# Shaping a minibinder for a VCBS repeat protein

The surface our binder covers is a stretch of beta strands and loops, with a tryptophan among nonpolar side chains and charged groups close by. It belongs to a VCBS repeat-containing protein from Bacteroidota.

Here is the target: MKYYLIFSFFLIANLASAQSTRKIVKDFDGDGKKDSVFIDSDKDILMLWLSTQKYKRVESKEITHLNFGNTLVATTKGFEFWNDYDRSGFISVFEYNKTAKKMQLVKMRRSDDILGRDDPNQRLYESSVNLLTNKYVGVIETEVKGKVVKKFINAEMVFPKTYLDTFSDLINFDYQDKCIALYNKNRGRN

And here is our 66-residue starting binder: MRRNLPSFLERFLRRLKWYLFNSDDPEALESVLAHFLEQYSKIKNPEDREEFKEVFEEILEAYEKR

Predicted starting complex, target first:
Amino acid sequence: MKYYLIFSFFLIANLASAQSTRKIVKDFDGDGKKDSVFIDSDKDILMLWLSTQKYKRVESKEITHLNFGNTLVATTKGFEFWNDYDRSGFISVFEYNKTAKKMQLVKMRRSDDILGRDDPNQRLYESSVNLLTNKYVGVIETEVKGKVVKKFINAEMVFPKTYLDTFSDLINFDYQDKCIALYNKNRGRN
Amino acid sequence: MRRNLPSFLERFLRRLKWYLFNSDDPEALESVLAHFLEQYSKIKNPEDREEFKEVFEEILEAYEKR
Repeated sequence: MKYYLIFSFFLIANLASAQSTRKIVKDFDGDGKKDSVFIDSDKDILMLWLSTQKYKRVESKEITHLNFGNTLVATTKGFEFWNDYDRSGFISVFEYNKTAKKMQLVKMRRSDDILGRDDPNQRLYESSVNLLTNKYVGVIETEVKGKVVKKFINAEMVFPKTYLDTFSDLINFDYQDKCIALYNKNRGRN
Repeated sequence: MRRNLPSFLERFLRRLKWYLFNSDDPEALESVLAHFLEQYSKIKNPEDREEFKEVFEEILEAYEKR
């Protein structure tokens, strides 16, 4: 498989220069200089240094439930913060806001595979909310006669404007509560 | 008989599949694949480690044949 081998080679070459799971060094604010973000497990916070801010250390609020699944993922526009539990987890997506000169929380994603445990056919509940557009999209996956069926939930959700220095996992749990409410509202509709 | 993976490993593989099939952010995909290698290296149970690798290979094969 020509493309499979090329893809594997590309992965190996890029992994030699890949970011660590708890620290990313890249240009987040577009000035051509390296910035960094770090998960500090001793303080249970995210730390950020932007070149456009003279590398002044910026700290998040406390991540009150920083779990073993914590990970930083570099993206083209910024980074993601993963905070995963055994059967659920959050992805918080940060992108640079040029006007505010800060990394902004622009999206949250959540996965959960325990909400439907009283439904033997449910497999997964995944969702995302765009904090800039207030657009929520949820997907409930169920198995019906051996086939996976997807049900989509569309809604509006509003969260306060949030930057790294005002971020805590409380906003993730607020999102969780809203996701659970939508799930319960929609699970009864055959 | 195949063993069930721990739920967090299954979630990771579902996220990897999602990024591979749905994301057009190559940097995010690179980061997620780097994390796959790290997770793979941390799995101590040899049956879980082999199943994790096998599911990953199935995801890659499905992507190439899509």

The binder's first helix lies across the target's Phe68, Trp82 and Asp84, its second runs along the target strand around Val73, and its third reaches the target's N-terminal segment. All structures and outcomes here are computed rather than measured, so real binding may differ. We compare each design with its parent, the best design so far.

## Design 1

We begin in the second helix with V32L and L33D, and the design ranks worse. Leu32 still rests on the target's Trp82, as valine does, but Asp33 gives up leucine's contact with target Phe7, and the binder shifts. Either the added bulk or the new charge could be responsible.

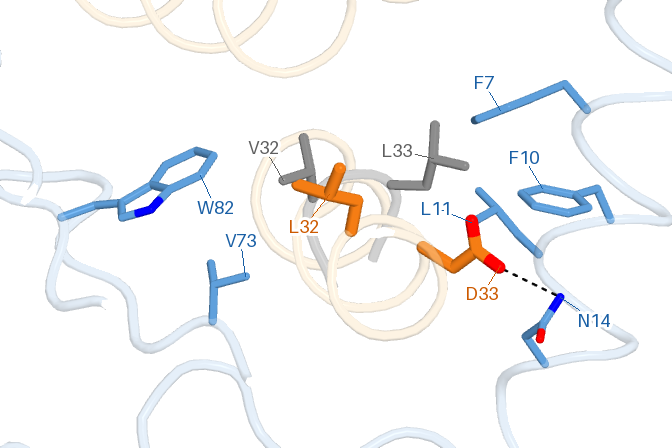
V32L and L33D, with old side chains in gray, new ones in orange, and target residues including Phe7 and Trp82 in blue. In every panel, a dashed line is a polar contact in that particular model; the text follows the consensus of the predictions, so the two can differ.

## Design 2

With R14A and E27A, the design scores far below the parent. Arg14, in the first helix, pairs with the target's Asp113, and Glu27, in the second, with the target's Lys26. Alanine keeps neither salt bridge nor the packing around them. That plausibly explains the drop, though we cannot divide it between the two changes.

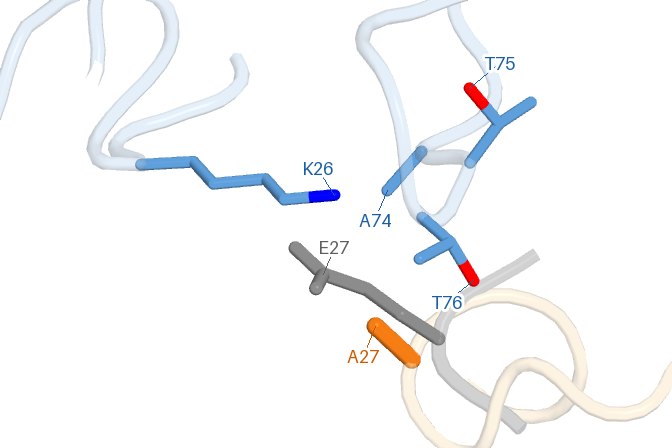
E27A beside the target's Lys26, Ala74 and Thr75.

## Design 3

R11S with L33K gives a much poorer predicted binder. In the parent, Arg11 reaches from the first helix to hydrogen-bond with the target's Ser111 and the backbone of its Tyr85 and Arg87, while Leu33 touches target Phe7. Serine is probably too short to replace that arginine, but this design cannot be placed reliably, so the cause stays open.

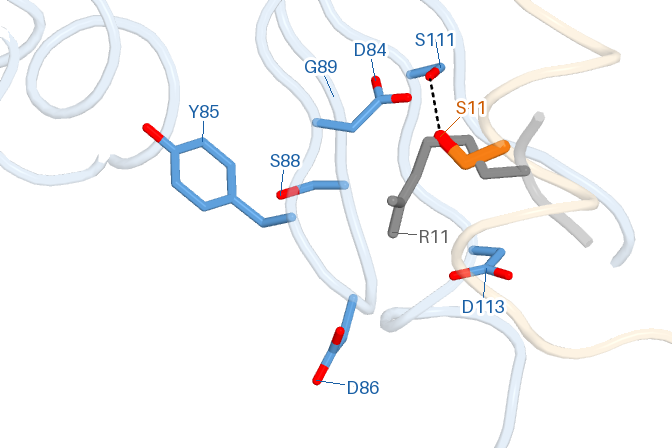
R11S near the target's Asp84, Tyr85, Ser111 and Asp113.

## Design 4

Next is H35Y, in the second helix, and the modelled interface improves. The histidine hydrogen-bonds to the backbone of target Leu72. Tyrosine instead bonds to the backbone of the target's Gly69 and Asn70 and leans on its Trp82 as the binder resettles. The longer aromatic side chain seems to span this site better. This design becomes the parent.

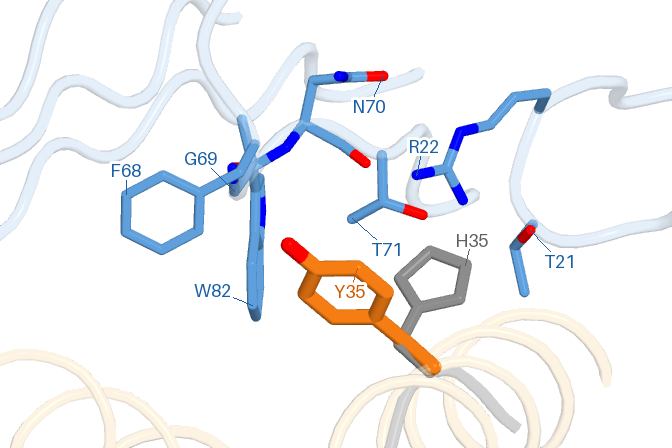
H35Y with the target's Gly69, Asn70, Thr71 and Trp82.

## Design 5

R15I, in the first helix, is predicted to bind far more weakly. Arg15 lies against the target's Trp82 and Ile91 and forms a salt bridge with its Asp84. Isoleucine keeps only the tryptophan contact, suggesting that this position needs reach and positive charge as well as nonpolar surface.

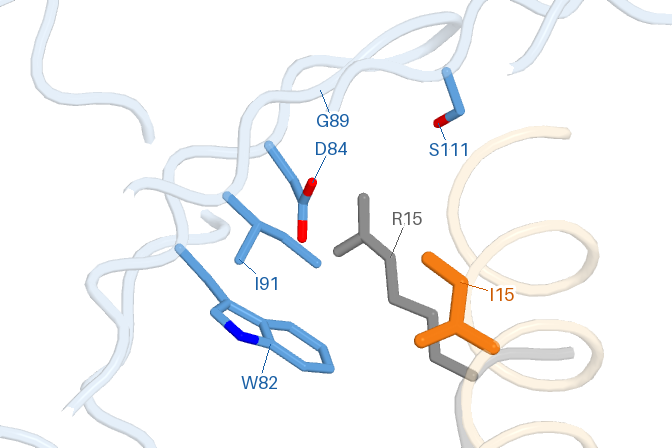
R15I against the target's Trp82, Asp84 and Ile91.

## Design 6

R14W and L20W put two tryptophans into the first helix, and the design ranks far worse. Arg14 rests on the target's Leu124, whereas Trp14 only grazes its Arg123. Position 20 makes no lasting contact either way. Neither ring finds a pocket on the target, and the binder's Ser7 loses its hydrogen bond to target Asp113.

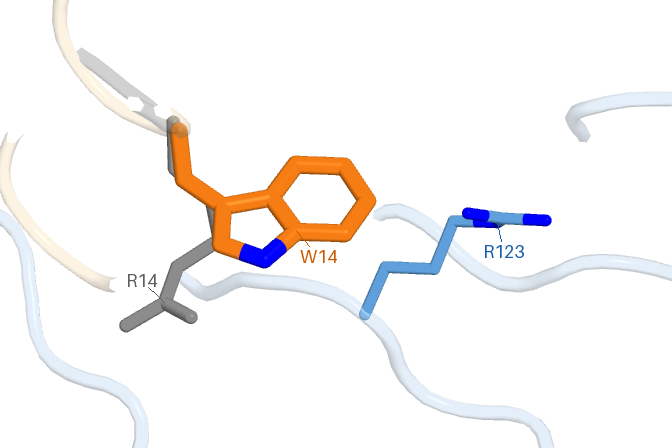
R14W near the target's Arg123, with the parent overlaid on the new pose.

## Design 7

L37Q scores below the parent. This second-helix leucine sits against the target's Leu11 and Asn14, while glutamine meets the target's Ser17 instead. Trading a hydrophobic contact for a polar one may be the cost.

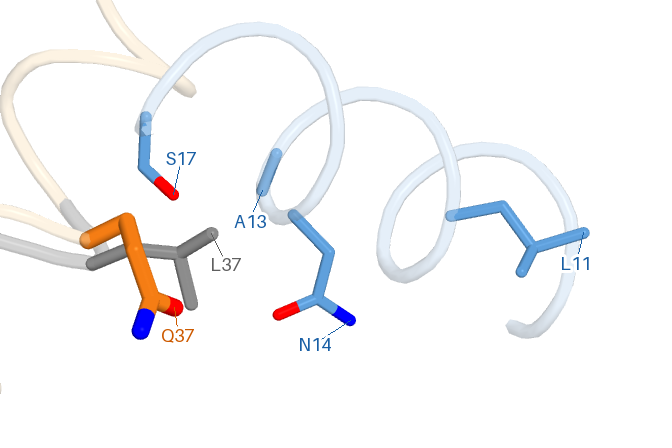
L37Q beside the target's Leu11, Asn14 and Ser17.

## Design 8

With E27I and A28Q, early in the second helix, the modelled interface deteriorates. Both positions only brush the target in the parent. Ile27 now settles on the target's Val73 and Trp82, while Gln28 stays peripheral. But the binder moves, and its Phe8 leaves target Phe68 and Gly69, so losses elsewhere may outweigh the local gain.

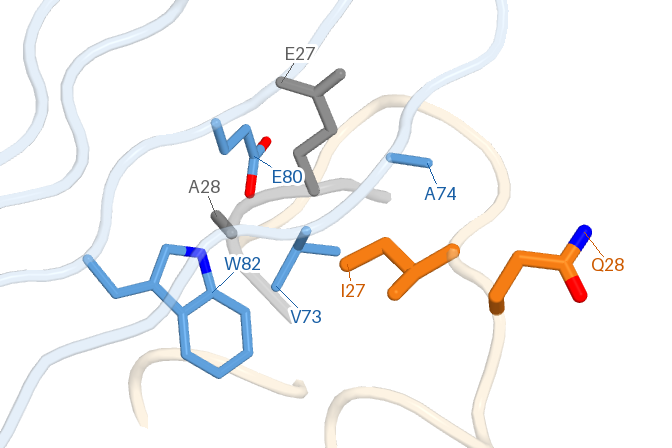
E27I and A28Q near the target's Val73, Ala74 and Trp82, with the parent overlaid on the new pose.

## Design 9

In the third helix, L60P and E64M make a far poorer predicted binder. Leu60 touches the target's Ile6 and Phe7, whereas proline meets only its Tyr3. Met64 loses glutamate's contacts with the same N-terminal segment. Proline may also disrupt the helix, since it lacks a backbone amide hydrogen, although its effect is not isolated here.

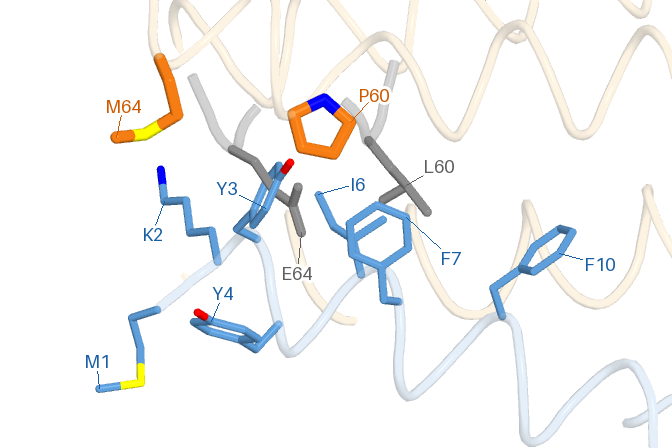
L60P and E64M beside the target's Lys2, Tyr3, Ile6 and Phe7.

## Design 10

Y19R, in the first helix, ranks far worse. Tyr19 lays its ring against the target's Val73 and Trp82 and hydrogen-bonds to its Glu80. Arginine could in principle pair with that glutamate, yet no dependable binding arrangement emerges. We infer that the ring matters along with the polar tip.

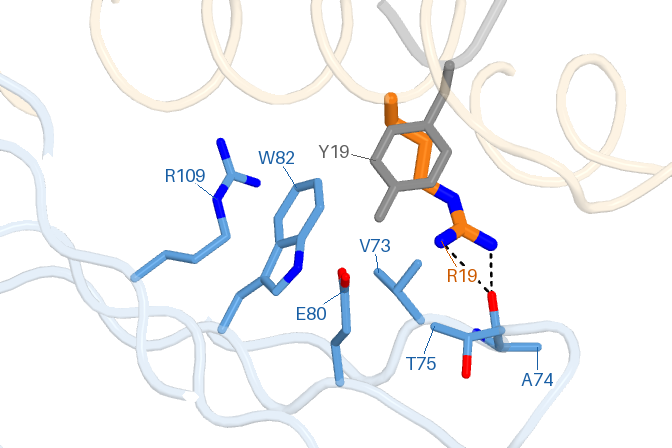
Y19R with the target's Val73, Glu80, Trp82 and Arg109.

## Design 11

Together, L20M and E27N score far below the parent, and the binder's placement becomes uncertain. In the parent, Leu20 has no stable partner on the target and Glu27 only skims the target's Lys26 and Ala74. These contacts do not explain so large a drop.

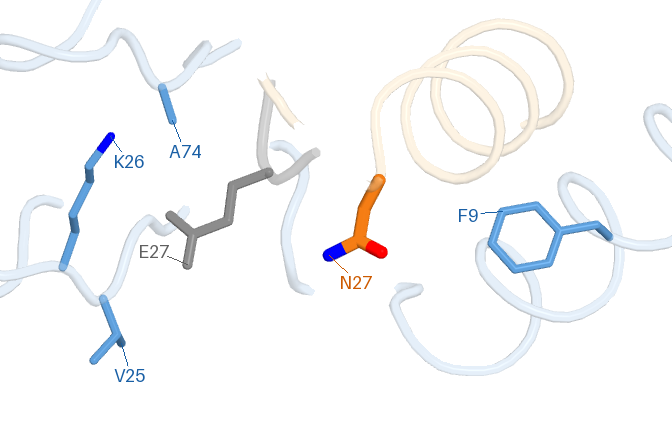
E27N near the target's Lys26 and Ala74, with the variant overlaid on the parent's pose.

## Design 12

With S31Y and Y35T in the second helix, the design is predicted to bind much more weakly. Position 31 moves from the target's Val73 to its Ala74. Thr35 keeps target Thr71 but loses tyrosine's hydrogen bonds and its contact with target Trp82. This fits a need for reach at position 35, though a bulky Tyr31 may also displace the binder.

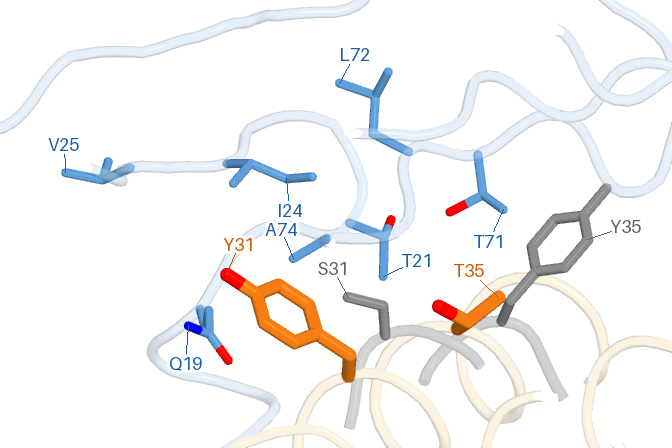
S31Y and Y35T along the target's Thr71, Leu72 and Ala74.

## Design 13

Now come S7P and E51Y, and the design ranks better. Pro7 keeps serine's contact with the target's Arg87 but drops the hydrogen bond to its Asp113, which now forms salt bridges with the binder's Arg11 and Arg14. Proline is often tolerated at the start of a helix, and here it may free that aspartate. Tyr51, in the third helix, has no regular target contact, but could still contribute. Both changes carry forward.

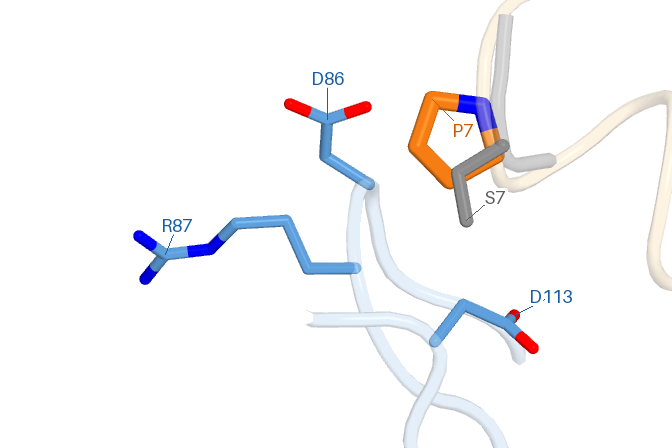
S7P beside the target's Asp86, Arg87 and Asp113.

## Design 14

L33K and Y63K yield a better predicted binder. Lys33 gives up leucine's contact with target Phe9, and position 63, in the third helix, holds no target contact before or after. As the binder shifts, its Tyr19 gains packing against the target's Glu80 and Ile91, so the benefit looks indirect. Both changes join the parent. Tolerance of L33K here also points to R11S as the likelier problem in design 3.

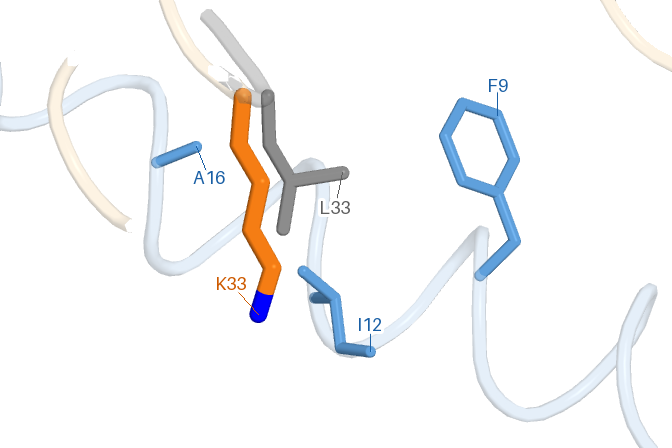
L33K near the target's Phe9, Ile12 and Ala16.

## Design 15

With R15Q and L37K, the modelled interface deteriorates sharply, leaving no trustworthy pose. The parent's Leu37 only grazes target Ala16, whereas its Arg15 pairs with target Asp84. Neutral glutamine cannot form that salt bridge, which echoes R15I, although Lys37 may add to the loss.

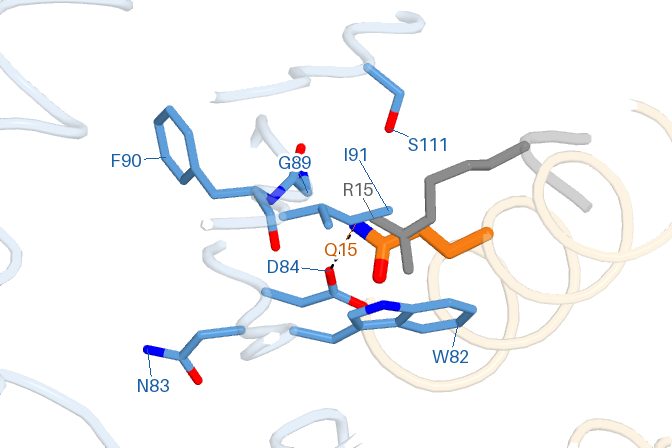
R15Q with the target's Trp82, Asp84 and Ile91.

## Design 16

F8S, in the first helix, ranks about level with the parent, which we keep. Phe8 covers the target's Phe68, Gly69 and Asp84, and serine holds none of them. The binder shifts and its Leu16 meets target Trp82, perhaps compensating for the missing ring.

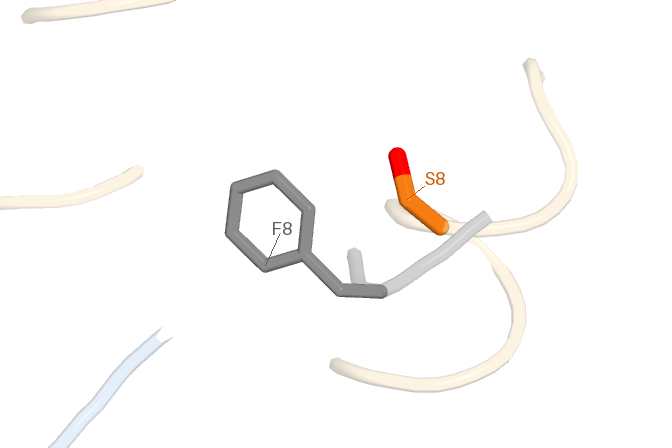
F8S, with the parent overlaid on the new pose and no target residue near enough to draw.

## What this target wants

The best overall is design 14, which carries S7P, L33K, H35Y, E51Y and Y63K and ranks far better than the start.

Its sequence is: MRRNLPPFLERFLRRLKWYLFNSDDPEALESVKAYFLEQYSKIKNPEDREYFKEVFEEILEAKEKR

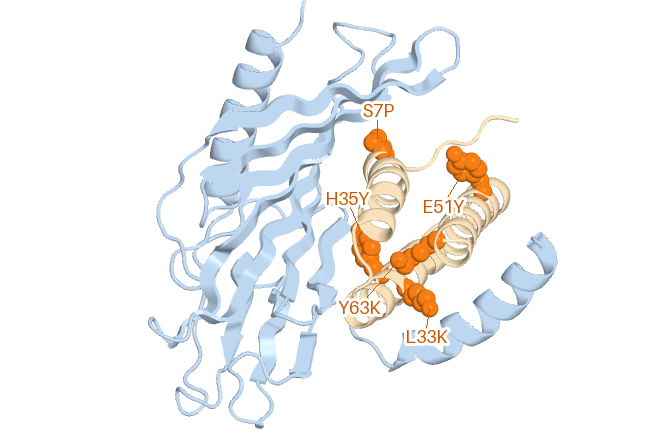
The final complex, with the target in pale blue, the binder in pale orange and side chains changed from the start as orange spheres.

The predictions favor a binder that surrounds the target's Trp82 with side chains able both to pack and to make polar contacts. Single changes give the clearest evidence: arginine at position 15 for target Asp84, tyrosine at 19 for target Glu80 and Trp82, and tyrosine at 35, which ends up against target Gly69 and Thr71.

Paired changes suggest, less firmly, keeping the binder's Arg11 and Arg14 near target Asp113 and its Glu27 near target Lys26. Binder position 7 accepts proline, 33 accepts lysine, and 8 can do without its ring. The predictions argue against shortening or neutralizing the interface arginines, replacing Tyr19 or Tyr35, making Leu37 polar and, probably, putting proline inside the third helix.